# An antibody Fv against a glyoxalase-family enzyme from Actinomycetospora

The surface this Fv covers is mostly loop: two proline-containing stretches, with a helix alongside and a mix of acidic, basic and nonpolar side chains. It belongs to a catechol 2,3-dioxygenase-like lactoylglutathione lyase family enzyme from Actinomycetospora.

Target: MTSTDSRPAFGGFHHVAVTASDVETSVAWYQRVFGMDRLPPRFPHHGPDAKGYATVLVEPETGMCLAVEHHPDNDGVPADELRCGVDHIAFAMVSRDAMDSWASWLDSLGIAHSGVVDATDPAPYSALVFRDPDNVQLELFHMDQG

Starting Fv: VH: QVQLVQSGAEVKKPGESVKVSCKASGYTFDRLVIHWVRQAPGQGLEWMGWISPLLGMAQYNEKFKGRVTITADKSTSTAYMELSSLRSEDTAVYYCARQLVDREYWGQGTTVTVSS VL: DIQMTQSPSSLSASVGDRVTITCKASQNIERVLAWYQQKPGKAPKLLISSLNLLASGVPSRFSGSGSGTDFTLTISSLQPEDFATYFCQQIYSEVLTFGQGTKVEIK

Structure prediction before any mutation:
Amino acid sequence: MTSTDSRPAFGGFHHVAVTASDVETSVAWYQRVFGMDRLPPRFPHHGPDAKGYATVLVEPETGMCLAVEHHPDNDGVPADELRCGVDHIAFAMVSRDAMDSWASWLDSLGIAHSGVVDATDPAPYSALVFRDPDNVQLELFHMDQG
Amino acid sequence: QVQLVQSGAEVKKPGESVKVSCKASGYTFDRLVIHWVRQAPGQGLEWMGWISPLLGMAQYNEKFKGRVTITADKSTSTAYMELSSLRSEDTAVYYCARQLVDREYWGQGTTVTVSS
Amino acid sequence: DIQMTQSPSSLSASVGDRVTITCKASQNIERVLAWYQQKPGKAPKLLISSLNLLASGVPSRFSGSGSGTDFTLTISSLQPEDFATYFCQQIYSEVLTFGQGTKVEIK
Repeated sequence: MTSTDSRPAFGGFHHVAVTASDVETSVAWYQRVFGMDRLPPRFPHHGPDAKGYATVLVEPETGMCLAVEHHPDNDGVPADELRCGVDHIAFAMVSRDAMDSWASWLDSLGIAHSGVVDATDPAPYSALVFRDPDNVQLELFHMDQG
Repeated sequence: QVQLVQSGAEVKKPGESVKVSCKASGYTFDRLVIHWVRQAPGQGLEWMGWISPLLGMAQYNEKFKGRVTITADKSTSTAYMELSSLRSEDTAVYYCARQLVDREYWGQGTTVTVSS
Repeated sequence: DIQMTQSPSSLSASVGDRVTITCKASQNIERVLAWYQQKPGKAPKLLISSLNLLASGVPSRFSGSGSGTDFTLTISSLQPEDFATYFCQQIYSEVLTFGQGTKVEIK
């Protein structure tokens, strides 16, 4: 290692991608739940044997970027966090009161969820868990910075 | 919530141009895709084009290529649609829309009348 | 551009009738087609996004079907508030197009 052992700068997460068994169902779902806007072009997968595409969604207020991935060879098996990979995607809530507002919002859409769980161990935080159309675990999360 | 406010009604003569503005309230303008749609009296909806400042891209309905220009001014959060070489058939209400969804995401419409 | 052709251009119906509107694309657009309702003097309102997905707050009497080039909007039991003009739109291409519209009138 050198005396300047530092990583190059980067910008954090640019986007998250989820595989969907039905892209348009998932796009509509994420648009409804999070108020995301569809970018009109499809984004092709790269590589000599690449198939399929992504439809990209942007939430304008936060800049949150989500790619909904179409793979023609997808087998339709729902996500399962017991298999190694991404376990869940967590979304920041601006306050604890926002957790309750979001629980009511999900109720109004008929979307099942865990309810708000307030924890104290190892530190105080609040979480609410629900699922996208392919069973990808989604979490609303709030922690006071004190 | 983003609101779209369009410029006022225009009366034009054949051969002239019209430039309709669409101002987005709020600082998220660069992340929006703004669509332009028109509707002539008693006629259907006609998609004209979209612009994405995020992608640095615009696309147009082939029918209007050569006559329509869609632009965006990030500093004023305003999109513009300019239609040149106007004909009487271009008499219509022109809408901008954030997404082609509920009417709350559409501008109020701008009536353009082309008459000799 | 992908051309969208609606049929019929207008129809007359009574409250309680089953109404069917068709839309034909000039090429395969898979299932990527939306349906809109428009009342006079108002901007259009989304009814159905791609794949027969009802927009928020849209009654279940509305349904869409079809894939490829032939698509159908069905209103199972027409209500007084359903007298309006209906448009299909393909969003398969980044160059979007609407059908010419179908006016549903009271008989």

Every structure and binding outcome here is a computational prediction, not a measurement. Antibody residues carry HC or LC, for heavy or light chain, and are numbered sequentially along each chain; residues without a prefix are the target's. Each round mutates the best design so far, the template, and is compared with it.

## Round 1: LC S49T, LC L53I, LC Y92H

Framework residue LC S49 and CDR-L2 residue LC L53 graze A28 on the helix, while LC Y92 in CDR-L3 lies against R42. Predicted binding is reduced, so the starting design remains the template. LC I53 sits closer to A28, LC T49 still only grazes it, and LC H92 largely leaves R42. The smaller ring may cover the arginine less well, though its effect is not isolated.

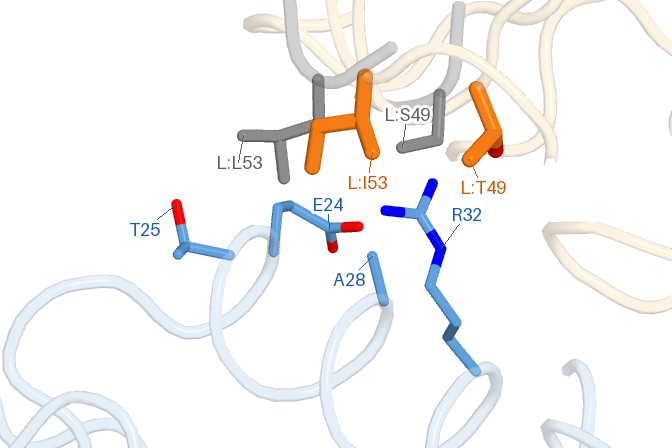
LC L53I and LC S49T beside E24, T25, A28 and R32, with old side chains gray, new ones orange and target residues blue. Dashes in these pictures mark polar contacts in a single prediction; the text goes by what most predictions agree on, which may be fewer bonds.

## Round 2: HC R31N, HC L54K, HC L55F

HC R31 in CDR-H1 hydrogen-bonds to the backbone of P60 and E61. In CDR-H2, HC L54 touches L39, and HC L55 touches L39, P41 and F43. The three mutations are predicted to stabilize the complex and enter the template.

The Fv shifts on the target. HC N31 keeps the P60 bond, HC K54 meets V58 and bonds to the G63 backbone, and HC F55 settles against L39, V56, V58 and C65. An aromatic ring plausibly suits that nonpolar patch, but the credit belongs to the set.

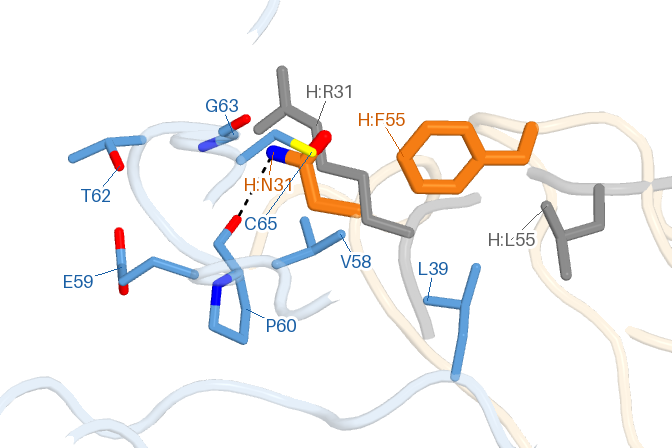
HC R31N and HC L55F with L39, V58, P60, G63 and C65.

## Round 3: HC W50Y, LC S50T, LC L54E

HC W50 in CDR-H2 spans L39, P40 and P41; in CDR-L2, LC S50 and LC L54 brush A28 and R32 respectively. Predicted binding is essentially unchanged, and the template stays. HC Y50 loses L39 but keeps both prolines, suggesting that a smaller aromatic can serve. LC T50 remains peripheral, and LC E54 finds no lasting partner.

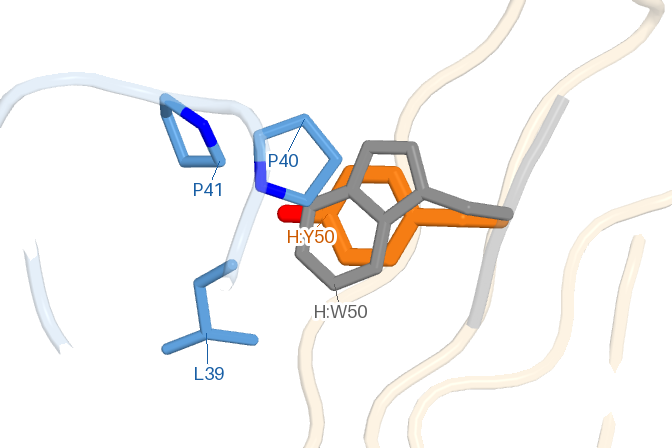
HC W50Y with L39, P40 and P41.

## Round 4: HC F55Y, HC D102Y, LC E94L

HC F55 occupies the nonpolar patch, HC D102 in CDR-H3 skims R32, and LC E94 in CDR-L3 rests on P41. Computed binding goes down sharply, and the mutations are dropped. The variant cannot be placed reliably, so contacts offer no explanation. Burying a hydroxyl in the patch could be costly, but either other mutation might be responsible.

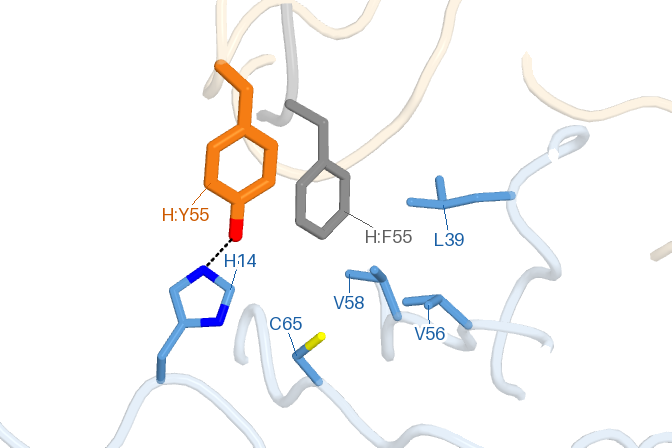
HC F55Y with H14, L39, V56, V58 and C65.

## Round 5: LC E94D

The glutamate, which touches P41, is shortened by one methylene. Computed binding holds about level, and the template keeps LC E94. Aspartate contacts both P40 and P41, so the extra length seems unnecessary.

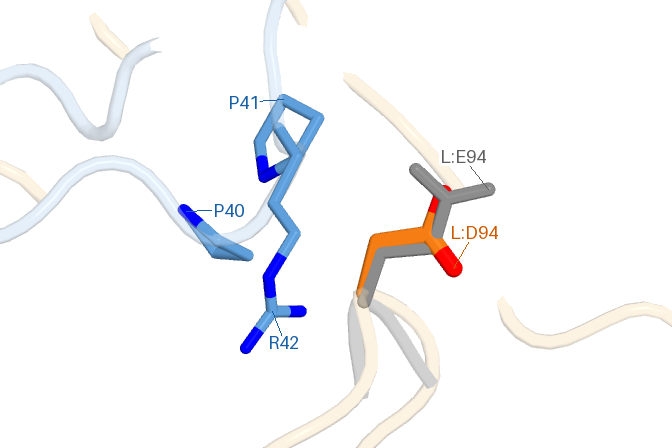
LC E94D with P40, P41 and R42.

## Round 6: LC L96Y

LC L96 in CDR-L3 has no consistent contact with the target. The mutation is expected to enhance affinity and is carried forward. Tyrosine reaches P40, and backbone hydrogen bonds appear from HC R98 to G35 and from LC E94 to R42. This gain belongs to one mutation, probably because a broad aromatic face fits well against a proline ring.

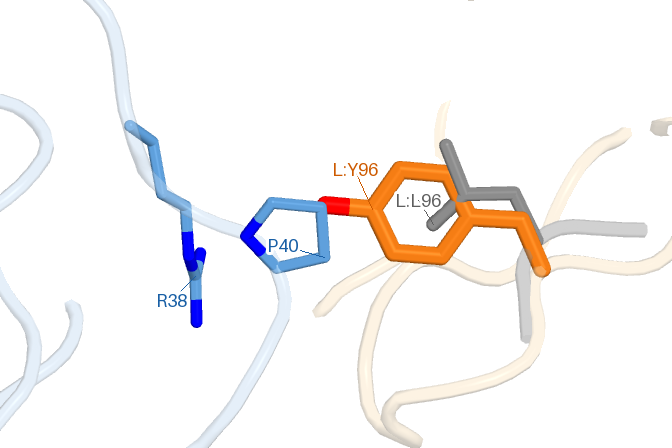
LC L96Y with R38 and P40.

## Round 7: HC T28Y, LC V32P, LC I91Y

HC T28 in CDR-H1 only grazes P60 and E61, LC V32 in CDR-L1 touches E24, and LC I91 in CDR-L3 just reaches R38. Predicted binding is improved, and all three join the template.

HC Y28 lies against E61, LC Y91 against R38, and LC P32 stays on E24. The tyrosines may cover the aliphatic stems of those charged residues, while proline may stiffen its loop. The gain comes despite losing both new bonds from round 6 and bringing LC E30 close to the like-charged E24.

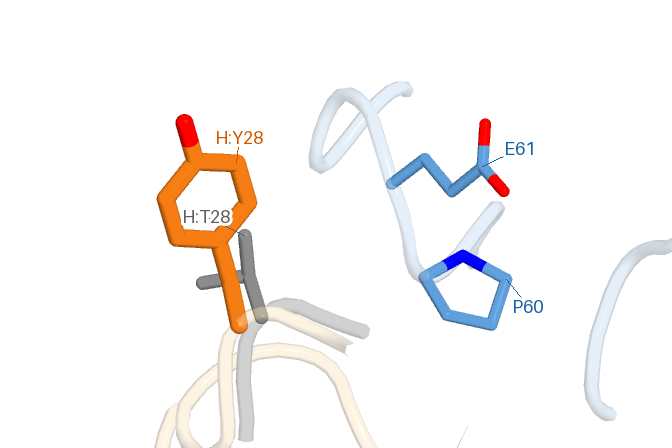
HC T28Y with P60 and E61.

## Round 8: HC G56D, HC Q99L, LC L53I

HC G56 in CDR-H2 has no regular partner, HC Q99 in CDR-H3 brushes D37, and LC L53 now contacts R32. Affinity is expected to stay much the same, so the template stands. Neither new HC residue engages the target and LC I53 keeps R32, which probably explains the indifference.

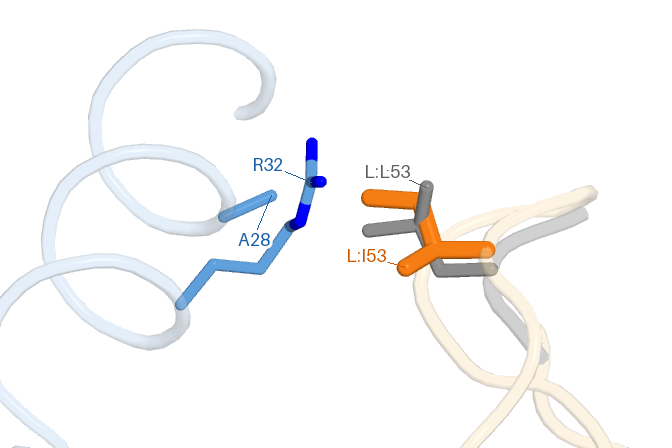
LC L53I with A28 and R32.

## Round 9: HC D102S, LC S50R, LC Y92V

HC D102 and LC S50 make glancing contacts with R32 and A28, whereas LC Y92 lies against R42 and shares a backbone hydrogen bond with it. The set is predicted to destabilize the complex severely and is discarded.

HC S102 hydrogen-bonds to D37, and salt bridges form from LC R50 to E24 and from HC R103 to D37. But LC V92 nearly loses R42, HC V33 leaves D37, and HC W50 leaves L39. Exposed salt bridges often contribute little, and these apparently cannot offset the lost packing.

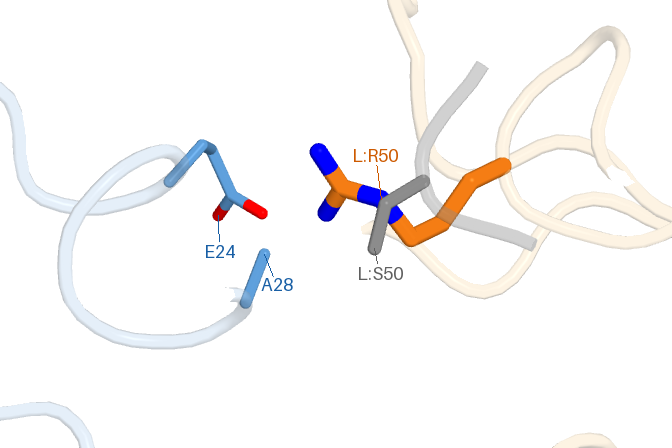
LC S50R with E24 and A28.

## Round 10: HC Y28L, HC R98W, LC Y96L

The tyrosines cover E61 and P40 respectively, and HC R98 in CDR-H3 forms a salt bridge with D37. Computed binding goes down; the template is retained. HC W98 hydrogen-bonds to D37 and touches P60 but cannot pair charges, and HC L28 loses E61. LC L96 still touches P40, yet it undoes the gain isolated in round 6, so the salt bridge need not be the cause.

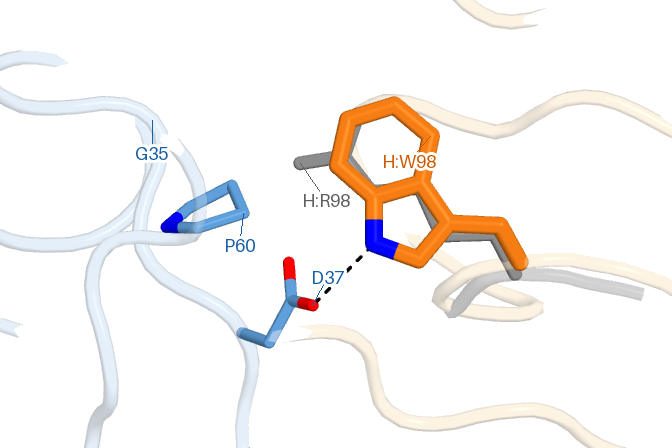
HC R98W with G35, D37 and P60.

## Round 11: HC W50I, HC Q99T, LC S50L

HC W50 covers L39, P40 and P41, while HC Q99 and LC S50 lightly touch D37 and A28. These mutations are expected to reduce affinity and are left behind. HC T99 gains closer contact with D37 and LC L50 reaches E24, but HC I50 holds only P40. Read alongside round 3, this suggests that HC position 50 needs a ring wide enough for both prolines.

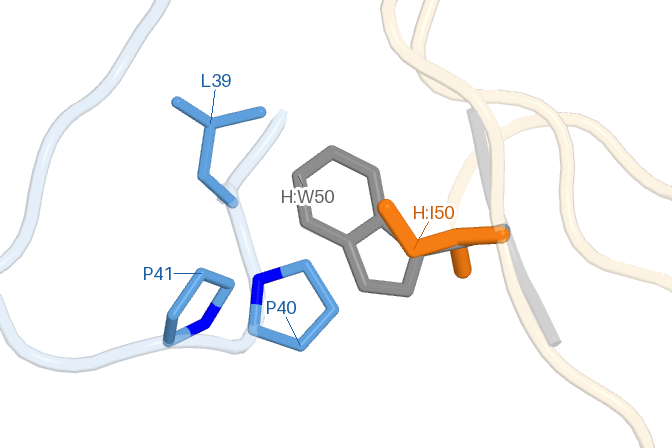
HC W50I with L39, P40 and P41.

## Round 12: HC V33H, LC E94M, LC Y96L

HC V33 in CDR-H1 sits against D37 and L39, LC E94 against P41, and LC Y96 against P40. Predicted binding is greatly reduced, and the template stays. With no dependable placement there are no new contacts to read. Histidine might crowd the loop, compounding the loss of LC Y96, and as in round 4 a long nonpolar residue occupies LC position 94.

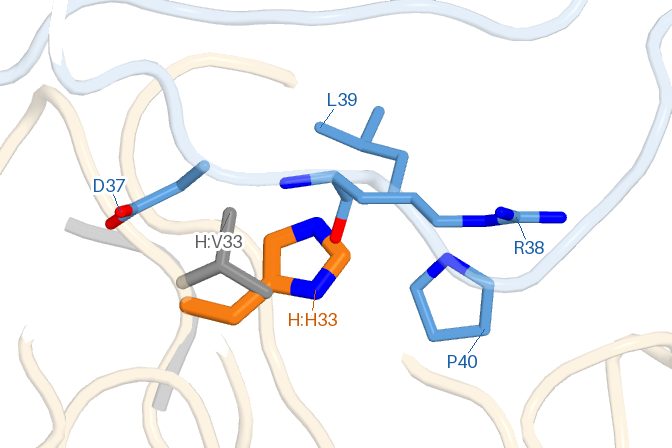
HC V33H, laid onto the template's pose, with D37, R38, L39 and P40.

## Round 13: HC Y27T, HC K54M, LC E94A

HC Y27 in CDR-H1 skims P60 and E61, HC K54 touches V58 and bonds to G63, and LC E94 meets P41. There is no appreciable change in predicted binding or any update to the template. HC T27 remains marginal, HC M54 keeps V58 without the hydrogen bond, and LC A94 touches both prolines. Neither charge appears essential, nor does the contact of HC F55 with C65, which is also lost.

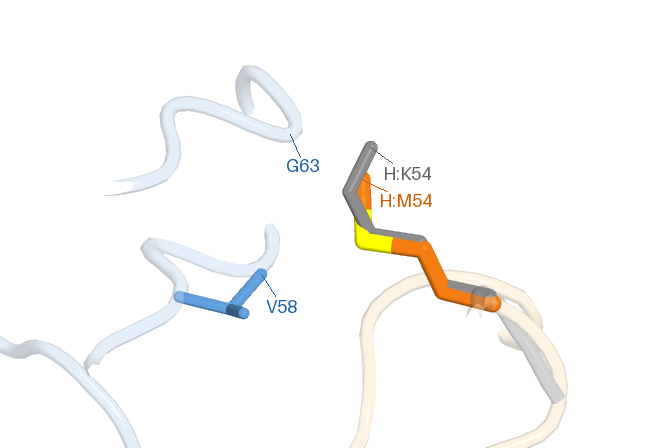
HC K54M with V58 and G63.

## Round 14: HC N31D, LC R31Q, LC L53R

HC N31 bonds to the P60 backbone, LC R31 in CDR-L1 lies across E24 and T25, and LC L53 contacts R32. The combination is predicted to destabilize the complex and is not kept. HC D31 bonds to G63 instead of P60, LC Q31 bonds to T25, and LC R53 sits next to R32. Electrostatics could explain the loss: two arginines meet, an acid enters near the acidic E59 and E61, and a positive charge leaves E24.

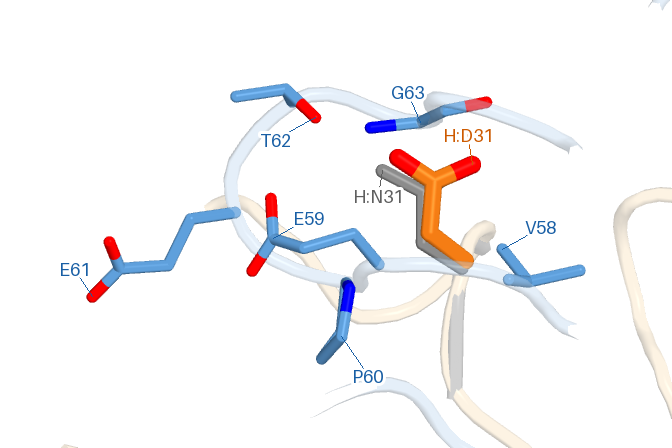
HC N31D with V58, E59, P60, E61 and G63.

## The resulting design

The best design is the round 7 template, carrying HC T28Y, HC R31N, HC L54K, HC L55F, LC V32P, LC I91Y and LC L96Y. Its interface is modelled with confidence, and its predicted binding is far better than that of the starting Fv.

Final Fv: VH: QVQLVQSGAEVKKPGESVKVSCKASGYYFDNLVIHWVRQAPGQGLEWMGWISPKFGMAQYNEKFKGRVTITADKSTSTAYMELSSLRSEDTAVYYCARQLVDREYWGQGTTVTVSS VL: DIQMTQSPSSLSASVGDRVTITCKASQNIERPLAWYQQKPGKAPKLLISSLNLLASGVPSRFSGSGSGTDFTLTISSLQPEDFATYFCQQYYSEVYTFGQGTKVEIK

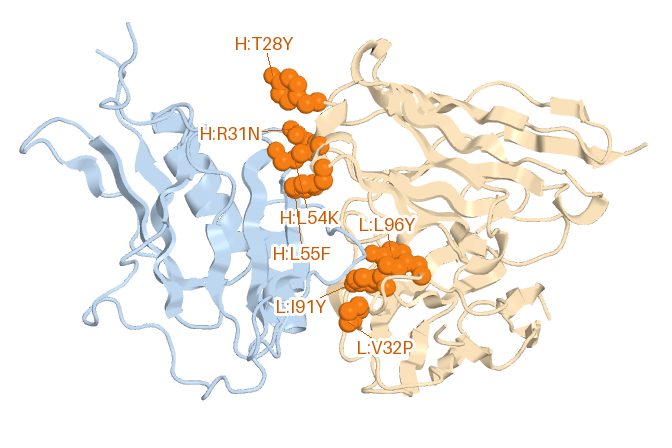
The final complex, with the target pale blue, the Fv pale orange and side chains that differ from the start as orange spheres.

## What this target wants

The predictions favor aromatic coverage of the loop from R38 to R42. LC Y96 on P40 has the most direct support; the other preferences come mainly from grouped mutations. They point to tryptophan or tyrosine at HC 50 over the prolines, LC Y91 on R38 and LC Y92 on R42. Nearby, they favor HC F55 in the L39, V56 and V58 patch, a neutral hydrogen-bond donor at HC 31 for the P60 backbone, HC Y28 on E61, and compact HC V33 and basic HC R98 beside D37.

HC 54 tolerates lysine or methionine, and LC 94 tolerates an acid or alanine. The predictions argue against stripping rings from the proline loop, trading packing for exposed salt bridges, or placing a positive charge beside R32. Tyrosine at HC 55, histidine at HC 33, long nonpolar residues at LC 94 and replacements of HC D102 all warrant caution, although none was tested alone.